# Tuning an antibody Fv against a HEAT repeat protein

A tryptophan on one of the target's helices is the landmark of this site, with a loop of lysine, asparagine, phenylalanine and aspartate just beyond it. The target is a HEAT repeat protein from Zetaproteobacteria, possibly just one domain of it.

Target sequence: MVEEFANDEERTLFLLETLLNKNESLQLRDSAATYLGHHDSDKALKSLIECACNDHEDARLLTACGDAIAEIWDRNKNFDIDVVLAQVAIPAQLEIRGWINSK

Starting Fv: VH: EVQLVESGGGLVQPGGSLRLSCAASGFTLPFYSIHWVRQAPGKGLEWVAVISPGLDLTAYADSVKGRFTISADTSKNTAYLQMNSLRAEDTAVYYCARSSPSPSQREVYWGQGTLVTVSS VL: DIQMTQSPSSLSASVGDRVTITCRASQDIYDSLAWYQQKPGKAPKLLIYSADDLESGVPSRFSGSGSGTDFTLTISSLQPEDFATYYCQQTYDASWTFGQGTKVEIK

Here is the predicted structure of the unmutated complex.
């Protein structure tokens, strides 16, 4: 189904709801994480961190969240990535550290 | 010049409360993390807590979880440590310290400390 | 938590001696290690960050080395003002941990 959104805020809300919905397909949640990573919204970043902190989430999804968080951090450098690293599950942590080390 | 100034230390009875302040200058608080580190008399350094004000994320040492709360007021460029249910073993000099938003900028700046004495 | 183990706990040395202090981490922390000097009644003073980067204003007789789990602070020629307690600190995890300290005393 093709979804039509009135504005960026509405799209962001849909994506973060998709990301946090554990009944949603892994493929769609992974895509939501990726698209949220392209967005400089505080809500997007906080939703990615919330998902990344849940050790029970699929490792692929956790990696996608970690990648999205690192991308936002690299664009903005306006928060301490070390505090995020202290909170997130290991697959997300490894992805973020890999991003930092490649710089 | 980066400066951190702690205040609010003093003498307090066990079970009491105290709030420490860490006034920051020379940098914009939301972009950096503020840590509290304490040192009991004659002992080594013990990390207490951290806040990332931009993300509103916090973490605590196990020894203080549930009793201490770290917070920040970005409009005053100041971080706080609310200490409740104080115990004798909380007696220490409390330092605030700033860490960088980037691991590649691993310099850490320290305040001069404020003494908290928990005694009957 | 990342455990940091310093050695020795104390040492006695004379002015002009070469002093070596070691620090071991319980896991790989890459180069995320700092060294501090502390004198009684004073805040810790940063000497070395990122394992081997000298802080501005710190004399060149101080040097750091190592990576991974094993790190060394070296004072090439001890001076009277260097008698102090030294701490290593991991900065790999935001939940910082410190070594127990090494007291350097005059012989």
């Amino acid at each position: 189904m093709v979804e039509e959104f009135a504005n960026d805020e509405e799209r962001t809300l849909f994506l973060l709801e998709t990301l946090l919905n554990k009944n949603e397909s892994l493929q769609l949640r992974d895509s939501a994480a990726t698209y949220l990573g392209h967005h400089d919204s505080d809500k997007a970043l906080k939703s990615l961190i919330e998902c990344a902190c849940n050790d029970h989430e699929d490792a692929r999804l956790l990696t996608a969240c970690g990648d999205a968080i690192a991308e936002i951090w690299d664009r903005n450098k306006n928060f301490d990535i070390d505090v995020v690293l202290a909170q997130v599950a290991i697959p997300a942590q490894l992805e973020i550290r890999g991003w930092i080390n490649s710089k | 010049e980066v400066q951190l100034v702690e205040s609010g230390g003093g003498l307090v009875q066990p079970g009491g409360s105290l709030r420490l302040s860490c006034a920051a200058s020379g940098f914009t608080l939301p972009f950096y993390s503020i840590h509290w580190v304490r040192q009991a008399p004659g002992k080594g350094l013990e990390w207490v807590a951290v806040i990332s004000p931009g993300l509103d994320l916090t973490a605590y040492a196990d020894s203080v979880k549930g009793r201490f709360t770290i917070s920040a007021d970005t409009s005053k460029n100041t971080a706080y440590l609310q200490m409740n249910s104080l115990r004798a073993e909380d007696t220490a000099v409390y330092y605030c310290a700033r860490s960088s938003p980037s691991p590649s900028q691993r310099e850490v700046y320290w305040g001069q400390g404020t003494l908290v004495t928990v005694s009957s | 938590d990342i455990q940091m183990t310093q050695s020795p706990s104390s040492l006695s040395a004379s002015v002009g001696d070469r002093v070596t202090i070691t620090c071991r981490a319980s896991q790989d922390i890459y180069d995320s290690l700092a060294w501090y000097q502390q004198k009684p009644g004073k805040a810790p003073k940063l000497l070395i960050y990122s394992a081997d980067d000298l802080e501005s204003g710190v004399p060149s007789r101080f040097s750091g080395s190592g990576s991974g789990t094993d790190f060394t602070l070296t004072i090439s020629s001890l001076q009277p003002e260097d008698f102090a307690t030294y701490y290593c600190q991991q900065t790999y995890d935001a939940s910082w941990t410190f070594g127990q300290g090494t007291k350097v005393e005059i012989k």

All structures here are models, and every call on whether binding rises, falls or holds comes from computation, not measurement. Numbering is sequential along each chain. Binder residues carry VH or VL, and the rest are the target's. Each variant is compared with the parent sequence, meaning the best design so far.

## CDR-H3 and the surrounding loops

With VH P30I+S100R+S102R, computed binding goes down. The original residues only graze N78, D80 and W73, respectively, and the variant cannot be placed reliably. Two arginines may crowd CDR-H3, but no single swap can be blamed.

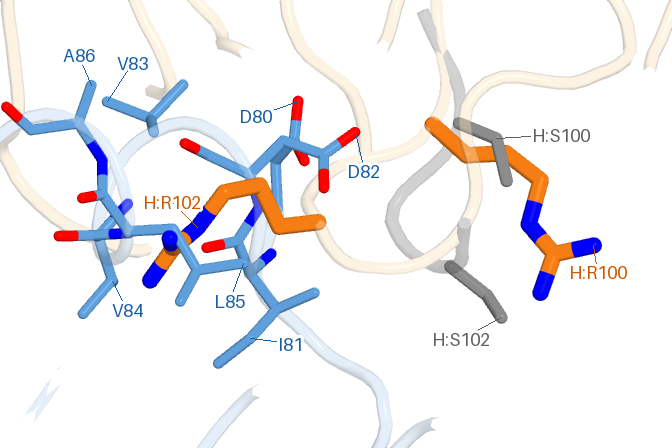
VH S100R and S102R, laid onto the parent's pose near target D80, I81 and D82, with old side chains gray, new ones orange and target residues blue. Here and below, any dashes link polar atoms that lie close in one sampled model; the text goes by what most predictions agree on, which may be fewer bonds.

VH L55I+S102D is predicted to be beneficial and becomes the parent sequence. In CDR-H2, isoleucine keeps leucine's hydrophobic contacts with L45, I49 and F79, while neighbouring VH D56 gains a salt bridge to K46. The new aspartate lies against K77, a sensible partner for an acid. Either swap could account for the gain.

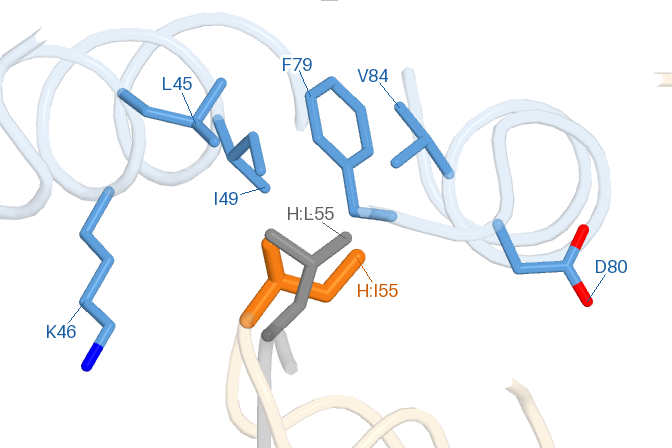
VH L55I among target L45, K46, I49 and F79.

Predicted binding is stronger with VH S100G plus VL Y30H+Y92Q, and all three carry forward. The first two positions stay on the fringes of D80 and N101. VL Q92 still lies along R97, hydrogen bonding through its backbone where tyrosine used its side chain, and VH D102 now also rests on W73. The credit cannot be divided.

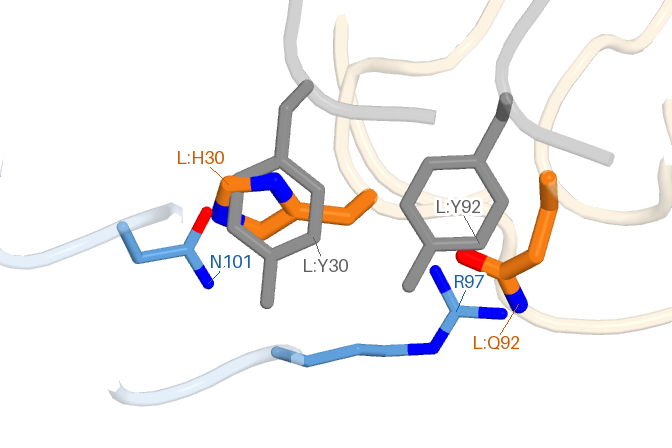
VL Y92Q and Y30H with target R97 and N101.

VH D102N is predicted to be deleterious. Aspartate sits snugly against W73 and K77, whereas asparagine hardly reaches them. Since the two are nearly the same shape, the negative charge beside the lysine probably matters.

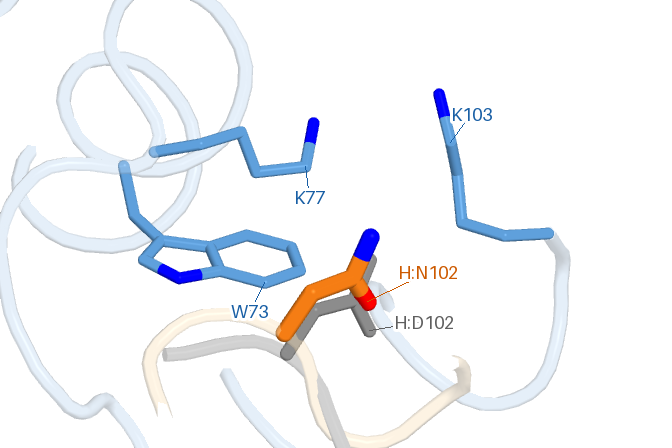
VH D102N near target W73 and K77.

## CDR-H1 opposite D80

Computed binding goes down sharply with VH S33R. Serine fits against D80 and hydrogen bonds to it, but the arginine variant has no dependable pose. Charge alone would suggest a good pairing, so the likely trouble is space.

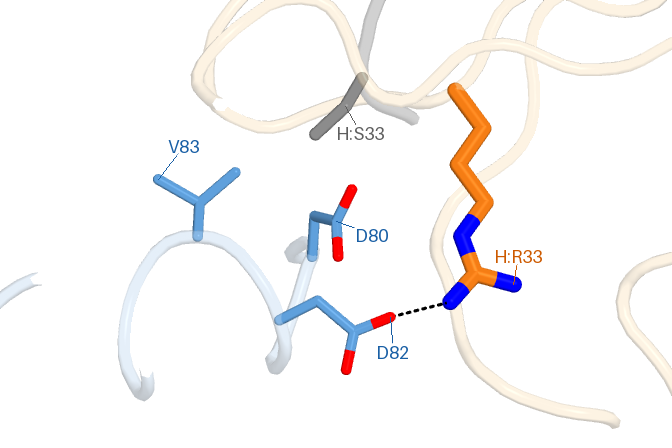
VH S33R with target D80, D82 and V83.

For VH S33N, predicted binding is also much weaker, and again no convincing complex emerges. Even a modestly larger polar group fails to replace serine, suggesting that D80 needs a small hydroxyl at close range.

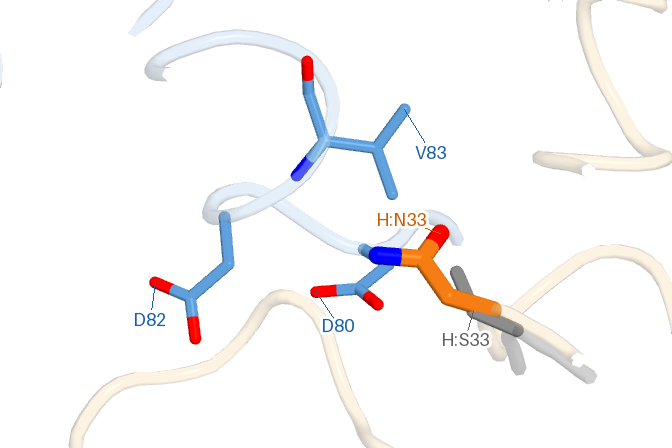
VH S33N, laid onto the parent's pose beside target D80 and V83.

## The faces around W73 and R97

VH S104R makes computed binding go up and joins the parent sequence. Serine has no consistent partner, while arginine reaches I100 and K103. That reach seems to outweigh the nearby positive charge of K77. Across the interface, VL Q92 adds a side-chain hydrogen bond to R97, and VL D93 settles against L85 and A86.

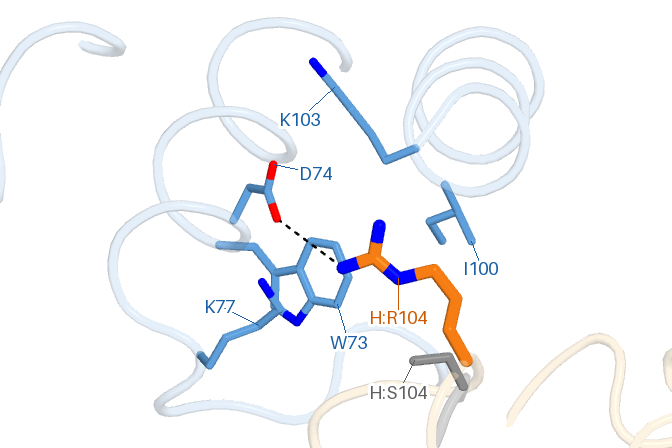
VH S104R near target K77, I100 and K103.

VH F31Y plus VL D93I is predicted to be strongly deleterious. Tyrosine keeps phenylalanine's contact with N78. Isoleucine, however, gives up aspartate's salt bridge to R97 and its fit against L85 and A86. The VL Q92 side-chain bond to R97 and the VL A94 backbone bond to D82 also go. This points toward the VL swap without isolating it.

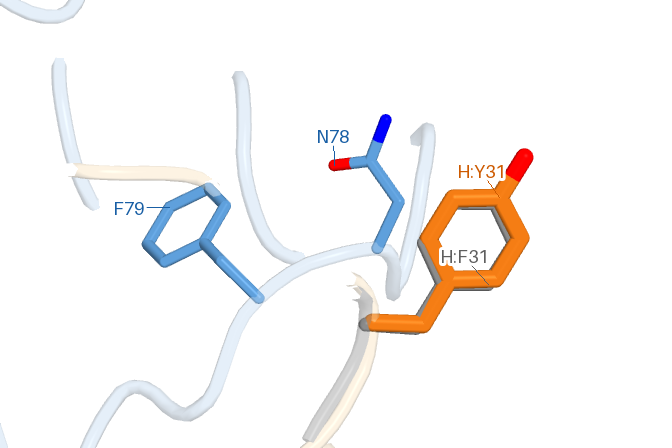
VH F31Y beside target N78 and F79.

With VH P101T, predicted binding is much weaker. Proline nestles against K77 and F79, and its backbone hydrogen bonds to W73 and the I81 backbone. Threonine keeps W73 and F79 and bonds to the K77 backbone, but loses I81, while VL Q92 stops hydrogen bonding to R97. The rigid ring probably holds CDR-H3 in a shape that suits both chains.

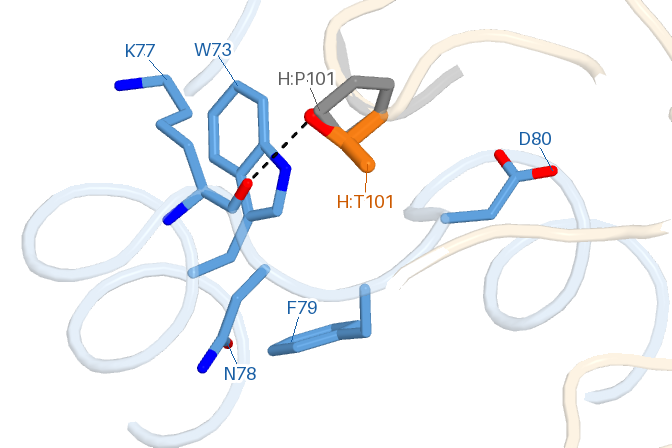
VH P101T with target W73, K77 and F79.

## CDR-H2 and the hydrophobic patch

VH L57Q+R104L sends computed binding far down, leaving no trustworthy pose. In the parent sequence, VH L57 covers I49, V83, V84 and Q87, and VH R104 reaches I100 and K103. One swap brings a polar group to a greasy patch and the other shortens and neutralizes a side chain at a charged rim, so either could be responsible.

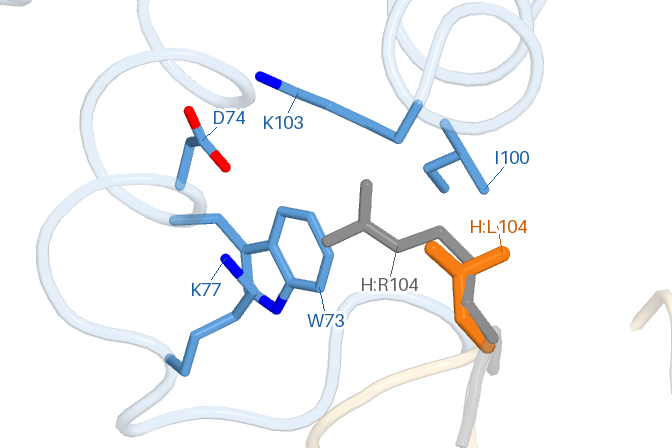
VH R104L near target K77, I100 and K103.

VH I55V gives weaker predicted binding. Valine retains L45, I49 and F79 and even adds V84, so the local contacts do not explain the drop. Being shorter, it may shift the whole Fv: VL Q92 loses its side-chain bond to R97, and VL D93 leaves L85 and A86.

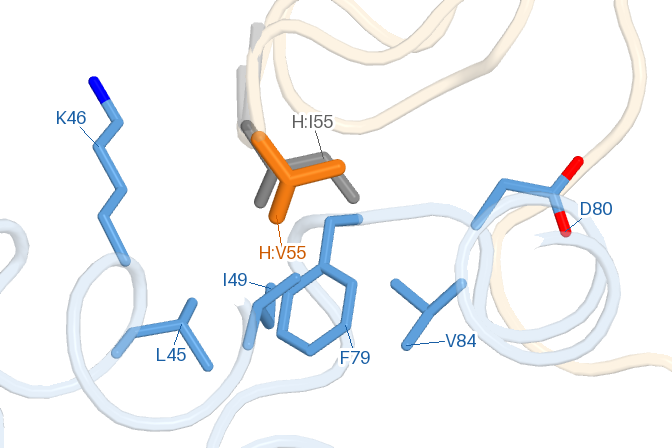
VH I55V among target L45, I49, F79 and V84.

The prediction for VH L57S is strongly deleterious. Serine hydrogen bonds to Q87 but abandons leucine's contacts with I49, V83 and V84. Bonds from VH T58 to Q87, VH S99 to D80 and the VL Q92 side chain to R97 also disappear. A new hydrogen bond appears to be a poor trade for burying this patch.

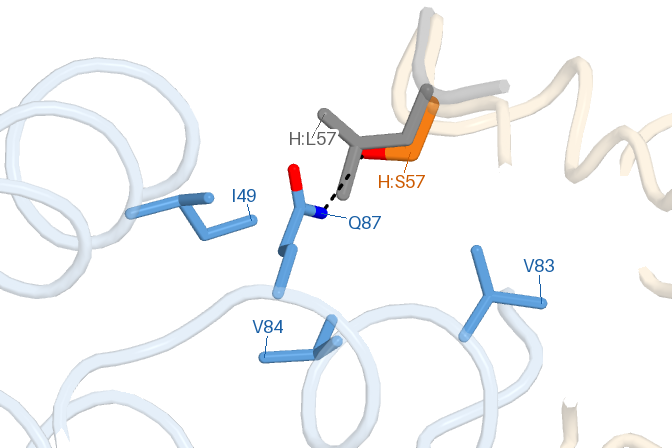
VH L57S facing target I49, V83, V84 and Q87.

## The CDR-H3 prolines

Predicted binding is far weaker for VH F31L+P103F, which cannot be docked with confidence. VH F31 normally meets N78, while VH P103 tucks among W73, I81, D82 and I100. Phenylalanine may overfill that recess or reshape the loop, though the CDR-H1 swap could contribute.

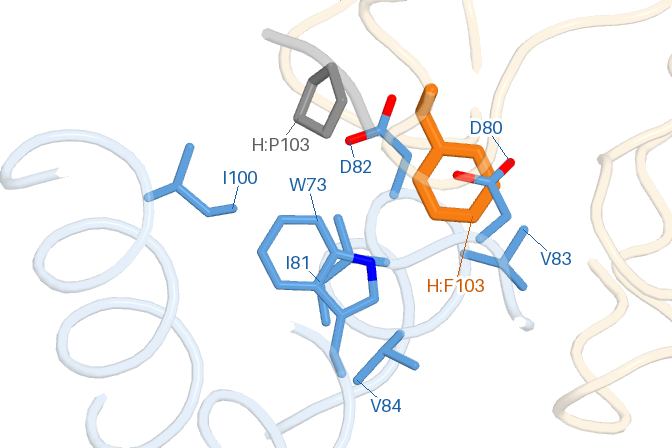
VH P103F, laid onto the parent's pose among target W73, I81, D82 and I100.

Computed binding goes down steeply with VH P101L. Leucine keeps the backbone bond to W73 and touches N78, F79 and D80, but loses the I81 bond, as threonine does. VH D102 slips off K77, and VL Q92 stops hydrogen bonding to R97. With polar and hydrophobic replacements both faring badly, proline's geometry looks like the important feature.

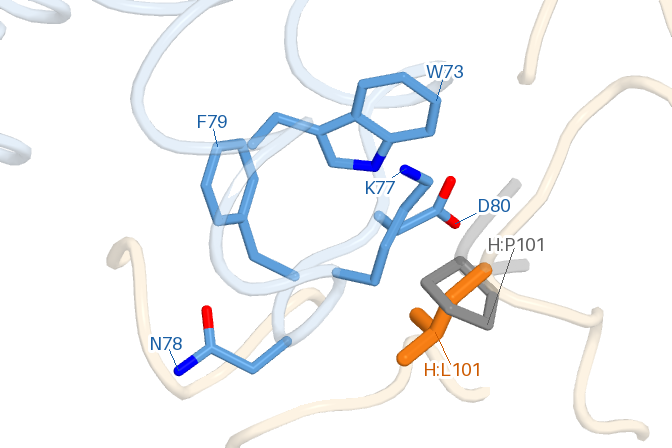
VH P101L with target W73, N78, F79 and D80.

VH I55Y+D102W+P103L is predicted to be highly deleterious and yields no reliable pose. All three swaps add bulk at close contacts: VH 55 against L45, I49 and F79, and the other two around W73. The acid beside K77 goes too. Crowding is plausible, but the effects cannot be separated.

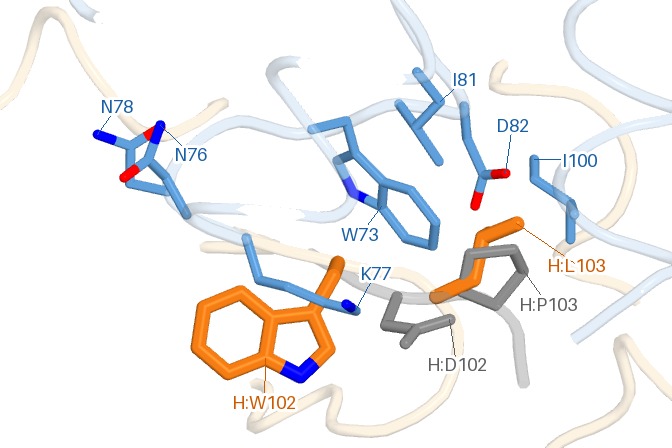
VH D102W and P103L near target W73, K77, I81 and I100.

## CDR-L3 and the rim of the site

With VL T91H, computed binding goes up, and the swap is kept. Threonine and histidine both only brush D82, and the VH S99 hydrogen bond to D80 is lost, so the contacts do not explain the gain. An indirect effect on loop packing is possible.

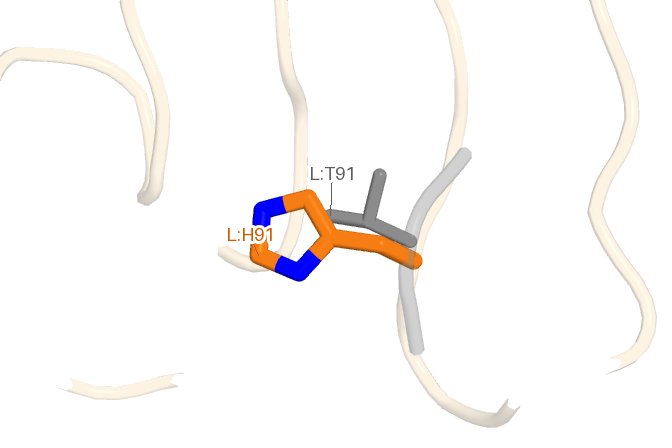
VL T91H, with no target residue close enough to be drawn.

Predicted binding is weaker with VL D93E. Aspartate forms a salt bridge with R97 while resting on L85 and A86, but glutamate merely skims R97. VL A94 loses its backbone bond to D82, and VH L57 loses I49. The charge is unchanged, so side-chain length seems to matter.

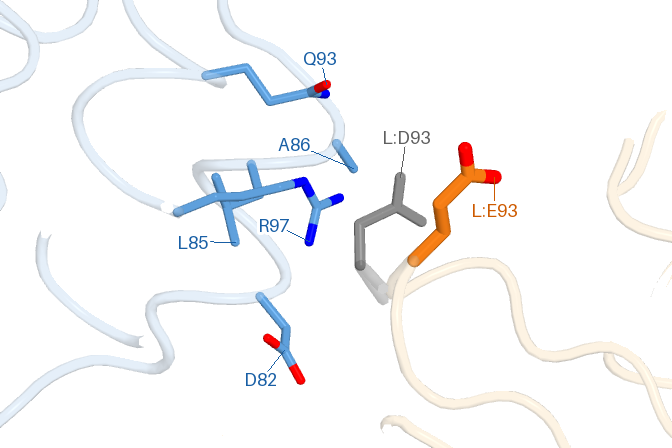
VL D93E with target L85, A86 and R97.

VH P30H+I55L+R104F makes computed binding go down heavily, with no credible pose. VH P30 is peripheral to N78, and leucine at VH 55 simply restores the starting residue. By now VH R104 lies against W73 and I100 and forms a salt bridge with D74, which phenylalanine cannot do. That makes it a reasonable but unproven suspect.

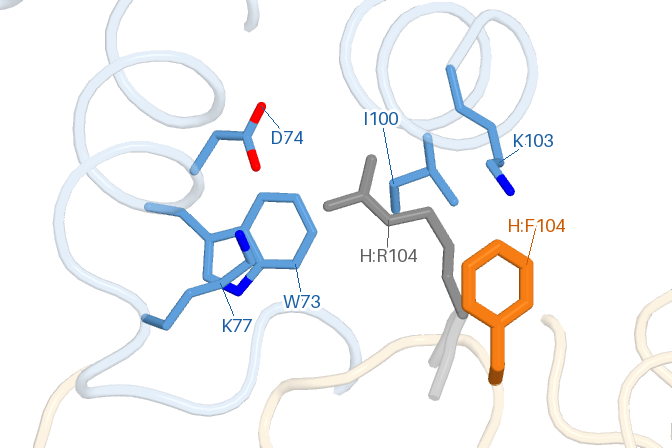
VH R104F, laid onto the parent's pose near target W73, D74 and I100.

## The interface as a whole

The best design carries VH L55I+S100G+S102D+S104R and VL Y30H+T91H+Y92Q. Its predicted binding is much stronger than the starting Fv's, and its interface is modelled with confidence.

Final Fv: VH: EVQLVESGGGLVQPGGSLRLSCAASGFTLPFYSIHWVRQAPGKGLEWVAVISPGIDLTAYADSVKGRFTISADTSKNTAYLQMNSLRAEDTAVYYCARSGPDPRQREVYWGQGTLVTVSS VL: DIQMTQSPSSLSASVGDRVTITCRASQDIHDSLAWYQQKPGKAPKLLIYSADDLESGVPSRFSGSGSGTDFTLTISSLQPEDFATYYCQQHQDASWTFGQGTKVEIK

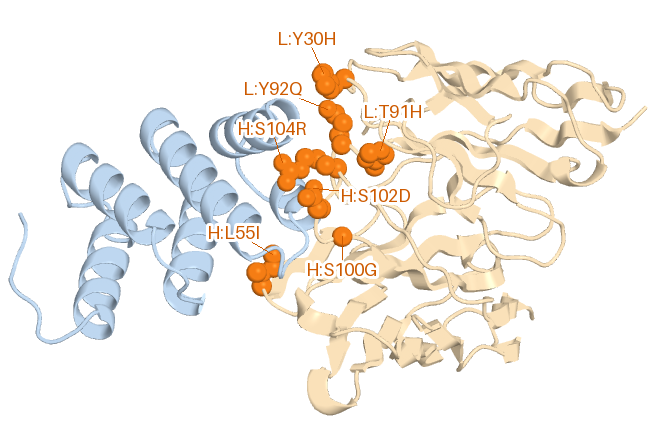
The final complex, with the target pale blue, the binder pale orange and side chains that differ from the start as orange spheres.

Around W73, the predictions favor a compact CDR-H3 that keeps proline at VH 101 and probably at VH 103, which is only swapped alongside other positions. They favor aspartate at VH 102, salt bridged to K77 in the final model, and arginine at VH 104, reaching D74 and I100.

The patch of L45, I49, F79, V83 and V84 is best served by aliphatic side chains, isoleucine at VH 55 and leucine at VH 57, with VH D56 meeting K46 at its edge. D80 favors a small serine at VH 33. R97 favors the short acid at VL 93, flanked by backbone hydrogen bonds from VL Q92 to R97 and VL A94 to D82. Histidine is preferred at VL 91, for unclear reasons.

The models argue against enlarging VH 33, replacing VH P101, neutralizing VH D102, lengthening VL D93, or trimming the CDR-H2 side chains that cover the hydrophobic patch.